Mutational analysis of a nanobody against a DUF465 protein

The target was a DUF465 domain-containing protein from Desulfomicrobiaceae.

Target sequence: MSTPNANASASNPDTTIVHLEREIAAFEHEQAQLLSRIRELRDAEAADSTLSHAAEIFALQQEKLRLDTEILFRRNKIRLLQSQWA

Starting nanobody, numbered sequentially rather than by an antibody scheme: QVQLQESGGGLVQPGGSLRLSCAASGTNFSRRLMGWYRQAPGKERELVASITSAGSTIYAESVEGRFTISRDNVKNTLYLQMNSLKPEDTAMYYCRDIIYDSWGQGTQVTVSS

Predicted complex (target, then binder):
């Protein structure tokens, strides 16, 4: 029994890996923006000792940890897929 | 094991251009998510650009329109074409295999008159 090729619905390790790479790249970019914002806030505190951005910095650090987890999970998935099909 | 070696850095005047290269040794270069990062003195290392195995690219906002990341899977080489260079681009530039977290030694880019 043969069926028409359904490229959009078919899955293979290379297509899955490319999708995961795009997600990692997007998370890395978002993380860079978070780190830049933290630097701005710390610079503002250093310039004016009466300012505190501790709550915002903490929230950004928690978001960075979430992104770390998302990136790590996808790295591990790619590493597994590449080792299984090498 | 992937090993990465950057080259092509140097001293250039503002408005000038440089092309960085990253030679990769090892297997499966064509299947790797690669990136360029830079670190200026006293600052943290930051993402400049990334390119997927399929060729999709993402750029830092500070370099978009001026820098172009590319790859040559036959030569196992990653490139960064840097145009319209500014003093703010002065940094050590690093090549990275983002999945396996492997880094090169870096190549210095200095933009000064």
């Amino acid at each position: 029994m043969s069926t028409p090729n359904a490229n959009a619905s078919a899955s293979n390790p290379d297509t899955t890996i490319v999708h995961l790479e795009r997600e990692i790249a997007a998370f890395e970019h978002e993380q860079a923006q978070l780190l830049s914002r933290i630097r701005e806030l710390r610079d503002a505190e250093a310039a004016d000792s009466t300012l505190s951005h501790a709550a915002e910095i903490f929230a950004l650090q928690q978001e960075k940890l979430r992104l770390d987890t998302e990136i790590l999970f996808r790295r591990n998935k790619i590493r597994l897929l590449q080792s299984q099909w090498a | 094991q992937v090993q990465l070696q950057e080259s092509g850095g140097g001293l250039v005047q503002p408005g000038g251009s440089l092309r960085l290269s990253c030679a990769a040794s090892g297997t499966n270069f064509s299947r790797r998510l690669m990136g360029w990062y830079r670190q200026a003195p006293g600052k943290e290392r930051e993402l400049v650009a990334s390119i997927t195995s399929a060729g999709s690219t993402i750029y830092a906002e500070s370099v978009e329109g001026r820098f172009t990341i590319s790859r040559d899977n036959v030569k196992n080489t990653l490139y960064l074409q840097m145009n319209s260079l500014k003093p703010e681009d002065t940094a050590m530039y690093y090549c990275r295999d983002i999945i396996y977290d492997s880094w090169g030694q870096g190549t210095q880019v200095t933009v000064s008159s």

All structures and binding effects described here were inferred by computation, not observed in experiments.

The first mutant combined Y59H in the binder's CDR2 with Y100W in CDR3. Y59 only grazed target H29, while Y100 lay against target R79 and hydrogen-bonded to Q82. Predicted affinity rose, and this mutant became the template, the design on which further mutations were made. Both new residues kept the old contacts, and target R75 gained a backbone hydrogen bond with binder I99 and a salt bridge with binder D101. The larger indole ring may have settled CDR3 against the target helix, although its effect could not be separated from that of Y59H.

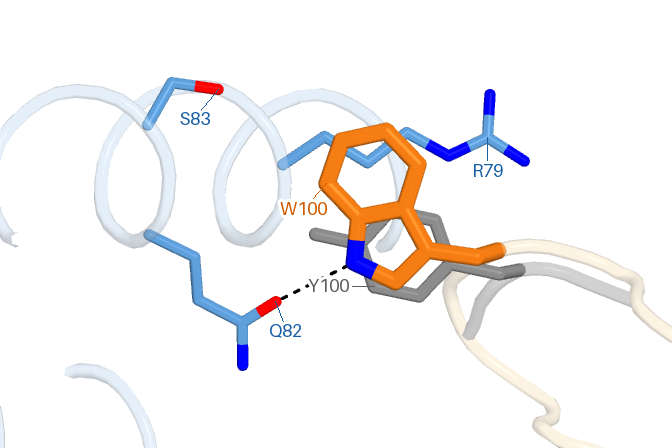
Y100W beside target R79, Q82 and S83, with the old side chain in gray, the new one in orange and target residues in blue. In every panel, a dashed line is a polar contact in that particular model; the text follows the consensus of the predictions, so the two can differ.

W100Q and D101Q replaced the tryptophan that contacted target R79 and Q82 and the aspartate that paired with R75. The calculation strongly disfavored this mutant and found no reliable binding mode. Glutamine offers neither a broad ring nor a negative charge, so CDR3 probably lost its hold on the two arginines.

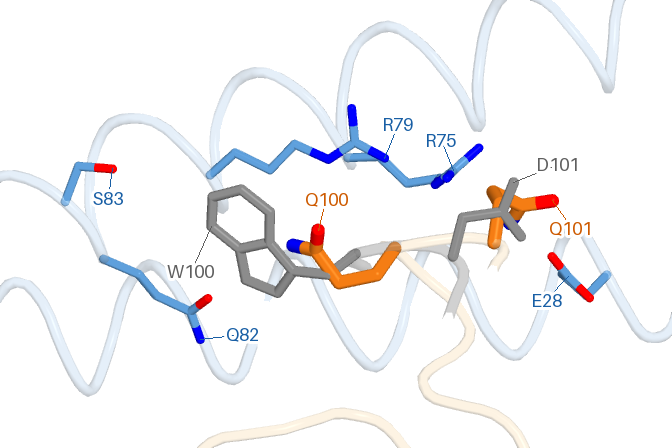
W100Q and D101Q overlaid on the template's pose, near target R75, R79 and Q82.

The next mutant carried L33I in CDR1 and S53A in CDR2. L33 rested on target E21 and I24, and S53 hydrogen-bonded to E21 through both backbone and side chain. The modelled interaction became much weaker, with no dependable placement of the binder. Alanine lacks the hydroxyl that suits a carboxylate partner, and isoleucine branches closer to the backbone than leucine; either difference could have been responsible.

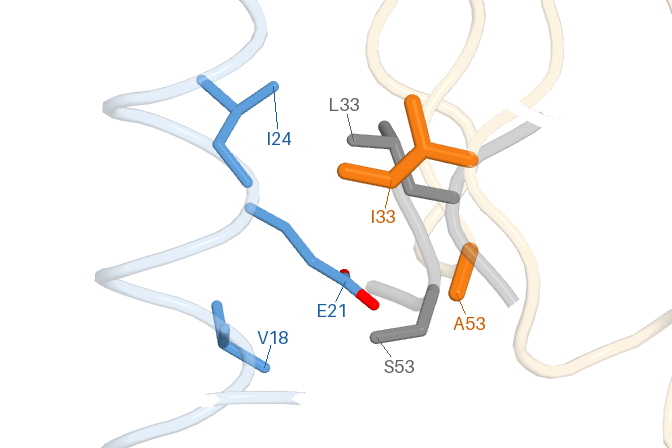
L33I and S53A with target V18, E21 and I24.

S53N changed the same partner of target E21, this time together with I99N. In CDR3, I99 lay against target I78 and made backbone hydrogen bonds to R75 and R79. Predicted affinity fell sharply, and no trustworthy complex emerged. A polar amide was probably a poor neighbor for the hydrophobic I78, though losing the serine may have mattered as much.

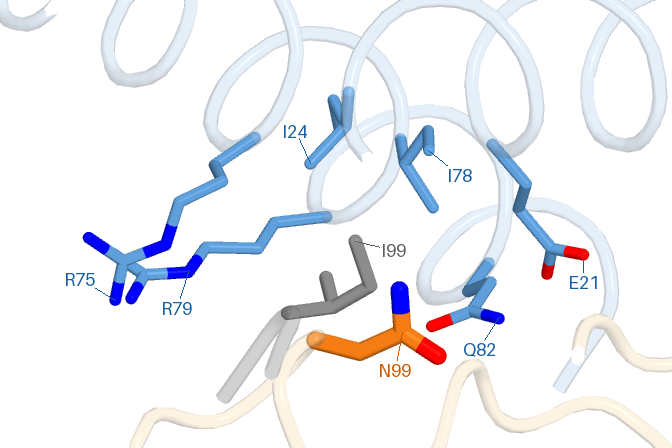
I99N overlaid on the template's pose, near target I24, R75, I78 and R79.

S53G removed the side chain that bonded to target E21, while I58V shortened a CDR2 residue that covered target A25 and H29. This mutant was predicted to bind far worse and could not be placed with confidence. Glycine may have loosened the loop as well as removing the hydroxyl, but the valine's share was unknown.

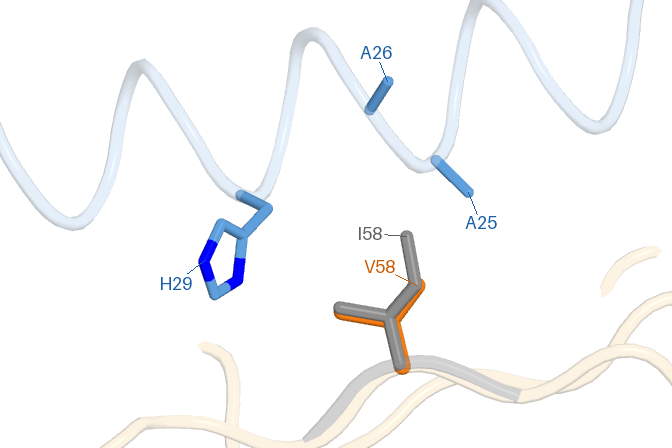
I58V overlaid on the template's pose, near target A25, A26 and H29.

S53R put a positive charge at the position facing target E21, and I98H altered a CDR3 residue whose backbone bonded to target R75. The pair was heavily disfavored by the calculation. R53 kept the backbone bond to E21 but formed its salt bridge with target D14. H98 retained the R75 bond and both touched and hydrogen-bonded to target E28. Meanwhile, binder Y37 lost its hydrogen bond to E28, and binder L47 and T52 lost their packing on E28 and E21, respectively. The new contacts apparently came at the expense of established ones.

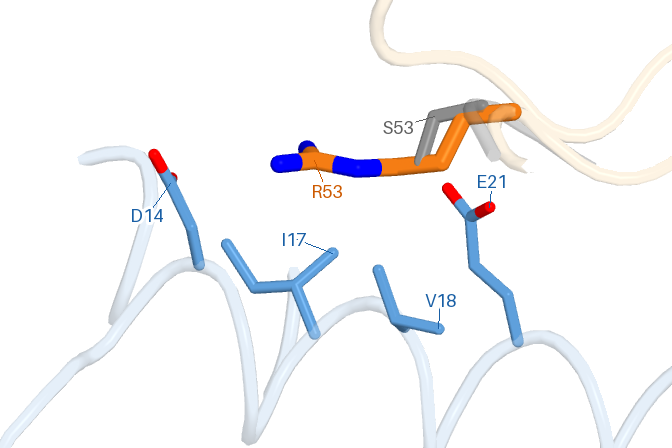
S53R with target D14, I17, V18 and E21.

S53H and I58T again changed the serine at target E21 and the isoleucine over A25 and H29. The modelled interaction got weaker, though less drastically than in the preceding S53 mutants. H53 hydrogen-bonded to E21 and leaned on target V18, but the backbone bond was gone, and T58 only brushed A25. Binder T52 and A54 also lost their packing on target R22 and V18, respectively. Keeping a side-chain bond to E21 may have softened the cost of a poorly seated CDR2.

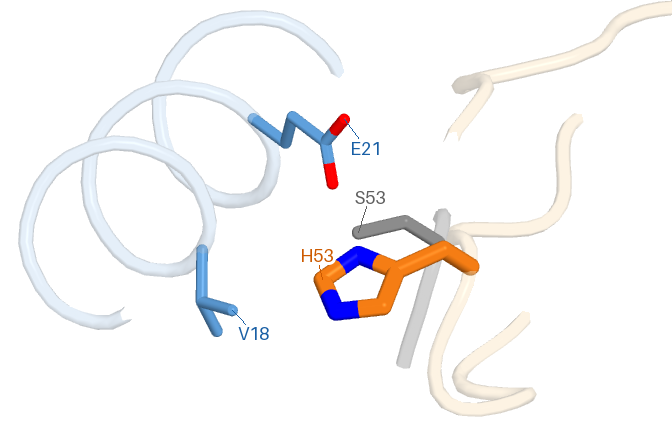
S53H with target V18 and E21.

S53G was then paired with I58L, removing the hydroxyl at target E21 and reshaping the side chain over A25 and H29. Predicted affinity dropped steeply. The binder shifted on the target, leaving G53 without a stable contact and L58 against target R22. Contacts appeared elsewhere, including a hydrogen bond from binder S50 to E21, but binder L33, L47 and T52 came away from target I24, E28 and E21, respectively. This suggested that S53, I58 or both helped fix the binder's position along the helix.

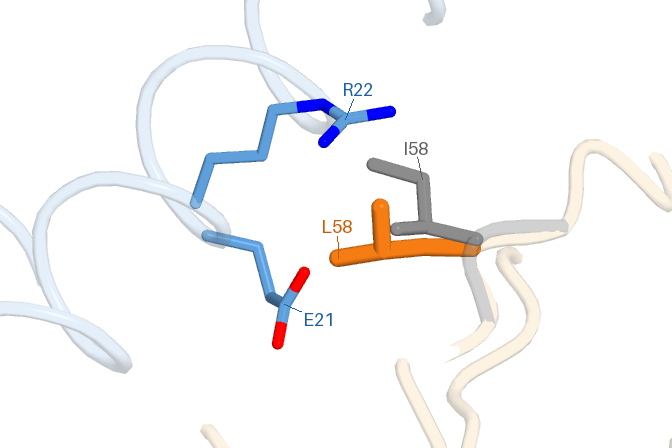
I58L near target E21 and R22, with the template overlaid on the mutant's pose.

T52R and W100H affected two loops. In CDR2, T52 sat against target E21 and R22; in CDR3, W100 engaged target R79 and Q82. The mutant was predicted to bind much worse, and its orientation was uncertain. An arginine at position 52 could have been crowded or repelled by R22, while histidine offered R79 a smaller surface than tryptophan did.

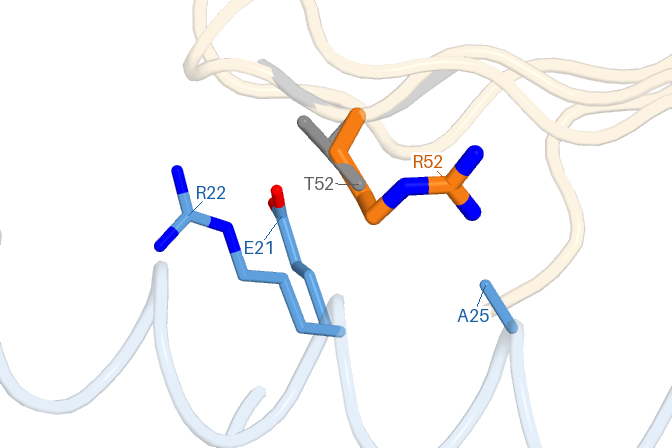
T52R overlaid on the template's pose, near target E21, R22 and A25.

R31M changed a CDR1 residue with a backbone hydrogen bond to target Q82, and S53G again removed the hydroxyl at target E21. The modelled interaction weakened greatly, and no convincing complex formed. Since methionine can make the same backbone bond, the recurring S53G was the simpler suspect, although the lost charge near target D14 might have contributed.

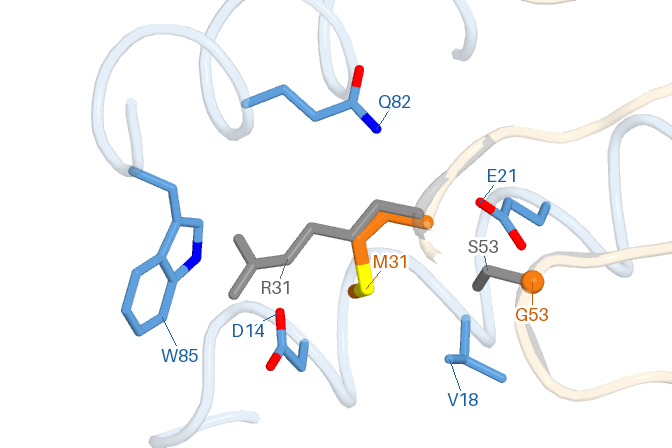
R31M and S53G overlaid on the template's pose, near target D14, E21 and Q82.

R31H changed that same partner of target Q82, and I99M replaced the residue contacting target R75, I78 and R79. The calculation disfavored the combination by a wide margin and left the binding mode unresolved. Methionine is hydrophobic but longer and more flexible than isoleucine, so shape may have mattered at position 99. The loss of R31 was an equally possible cause.

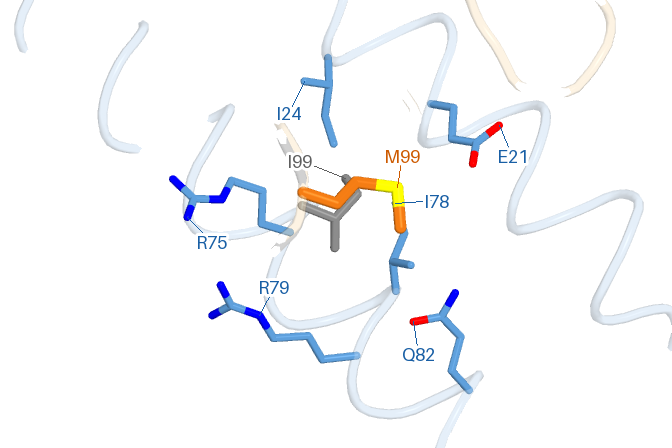
I99M with target I24, R75, I78 and R79.

I98V and I99V each trimmed one carbon from CDR3. Both isoleucines made backbone bonds to target R75, and I99 also bonded to R79 and touched I78. This mutant was predicted to bind better and became the new template. The valines preserved those contacts, V99 additionally packed against R75, and binder H59 gained a backbone hydrogen bond to target H29. Smaller side chains with the same beta branching may have let the binder sit closer without reshaping the loop.

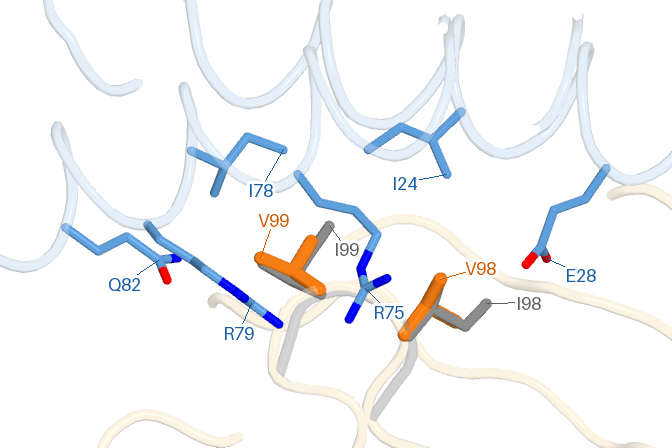
I98V and I99V with target I24, E28, R75, I78 and R79.

S50W enlarged a CDR2 residue that scarcely reached target A25, while V99G removed the side chain lying on target R75 and I78. A large fall in predicted affinity followed, with no reliable model of the complex. There may have been too little room for tryptophan, and glycine probably gave up both packing and loop stiffness.

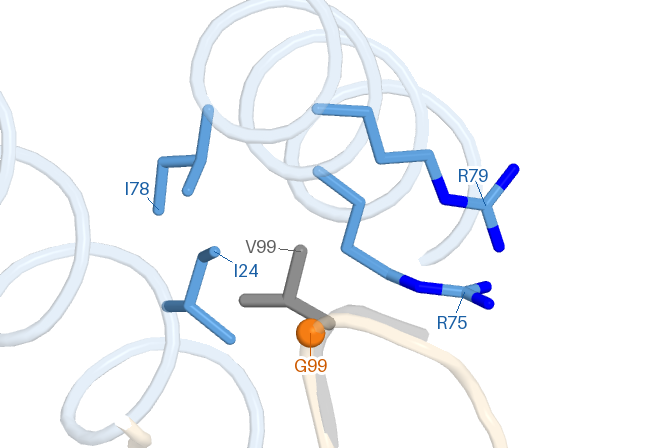
V99G overlaid on the template's pose, near target I24, R75, I78 and R79.

I58V shortened the residue over target A25 and H29, and V99I restored isoleucine where valine contacted target R75, I78 and R79. Predicted affinity was essentially unchanged, and the template was retained. V58 kept the packing of I58. I99 held on to I78 and R79 but not R75, while binder Y37 gained packing on target E28 and binder K43 approached the similarly charged target R39. Valine thus seemed tolerable at position 58, which pointed to S53G as the main problem in their earlier pairing.

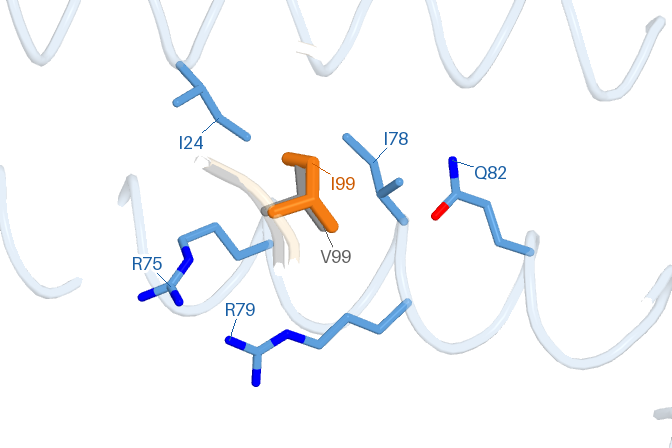
V99I with target R75, I78 and R79.

I58M placed a flexible chain over target A25 and H29, and V98R changed a residue whose backbone bonded to target R75. The modelled interaction was far weaker, and the binder had no well-defined position. As with the earlier histidine, position 98 may not have accommodated a larger polar group, though an effect of M58 could not be excluded.

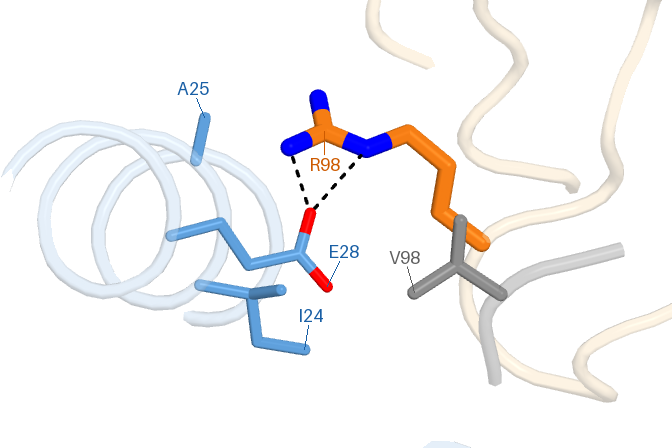
V98R with target I24, A25 and E28.

L33M replaced the CDR1 leucine resting on target E21 and I24, and S50T added a methyl group to the serine that skimmed target A25. The calculation favored this mutant, which became the template. M33 kept the leucine's contacts and extended to A25, while T50 lightly touched A25 and E28. Together they probably filled the space along the helix more completely, but neither was tested alone.

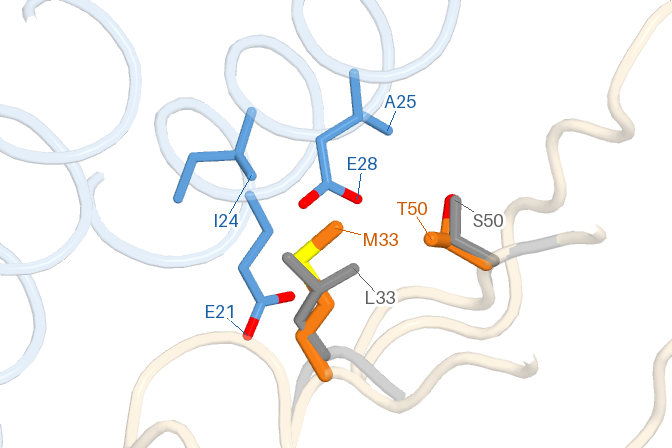
L33M and S50T with target E21, I24, A25 and E28.

I58S changed the residue covering target A25 and H29. It came with R96H, at a CDR3 arginine that formed a salt bridge with target E28 but lay near the positive target R75. Predicted affinity fell a long way. S58 made no lasting contact, H96 only grazed R75, and binder V99 no longer packed against R75. Any relief of charge repulsion was apparently outweighed by losing the salt bridge and hydrophobic packing.

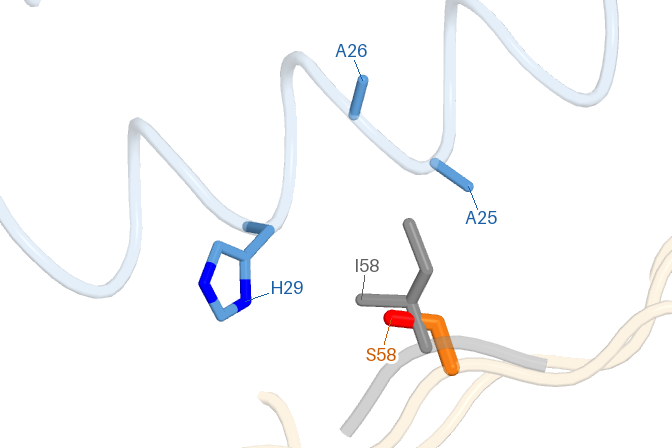
I58S with target A25, A26 and H29.

T52N and S53P altered neighbors in CDR2, the threonine lying on target E21 and R22 and the serine hydrogen-bonded to E21. The mutant was strongly disfavored by the calculation, which gave no credible arrangement of the complex. Proline has neither a hydroxyl nor a backbone NH and restricts loop geometry, so it probably disrupted the bonds to E21, with asparagine perhaps adding to the damage.

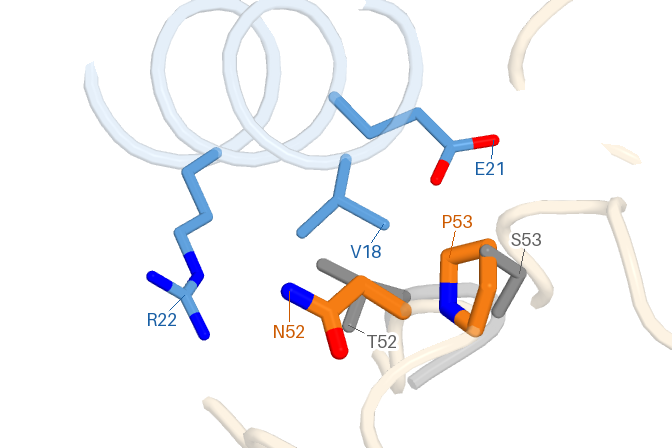
T52N and S53P overlaid on the template's pose, near target V18, E21 and R22.

The best design overall carried L33M, S50T, Y59H, I98V, I99V and Y100W. It was predicted to bind far better than the starting nanobody, and its interface was modelled with confidence.

Final sequence: QVQLQESGGGLVQPGGSLRLSCAASGTNFSRRMMGWYRQAPGKERELVATITSAGSTIHAESVEGRFTISRDNVKNTLYLQMNSLKPEDTAMYYCRDVVWDSWGQGTQVTVSS

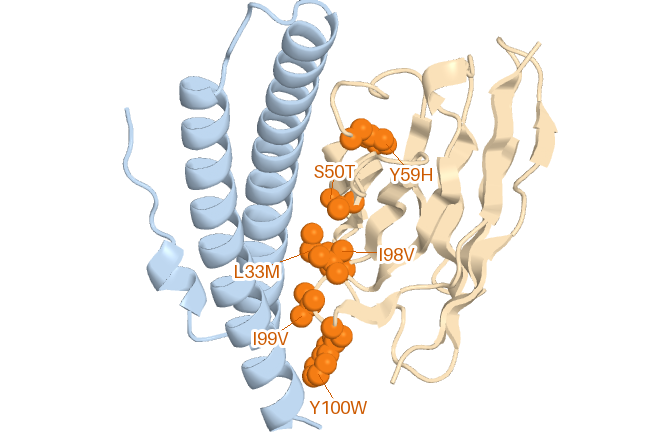
The whole final complex, with the target in pale blue, the binder in pale orange and side chains that differ from the start as orange spheres.

Along the target helix bearing E21, A25 and H29, the predictions favored a small hydrogen-bonding residue amid moderately sized side chains. Binder S53 appeared central: every mutant that replaced it was predicted to bind worse, although each also carried a second mutation. Around it, the preferred binder had T52 against target E21 and R22, M33 together with T50 near target A25, and a beta-branched hydrophobic residue at position 58. Binder Y37 and R96 supplied polar partners for target E28, and binder R31 and E46 formed salt bridges with target D14 and R39, respectively.

At target R75, I78, R79 and Q82, the predictions favored a CDR3 with compact valines at 98 and 99, a large aromatic residue at 100 and a negative charge at 101. They argued against combinations that put bulky groups at binder positions 50, 52, 53 or 98, made 58 or 99 polar, stripped the side chain from 99, or removed the charges at 96 and 101. The gains in predicted affinity came from modest changes of shape that preserved the existing hydrogen bonds and salt bridges.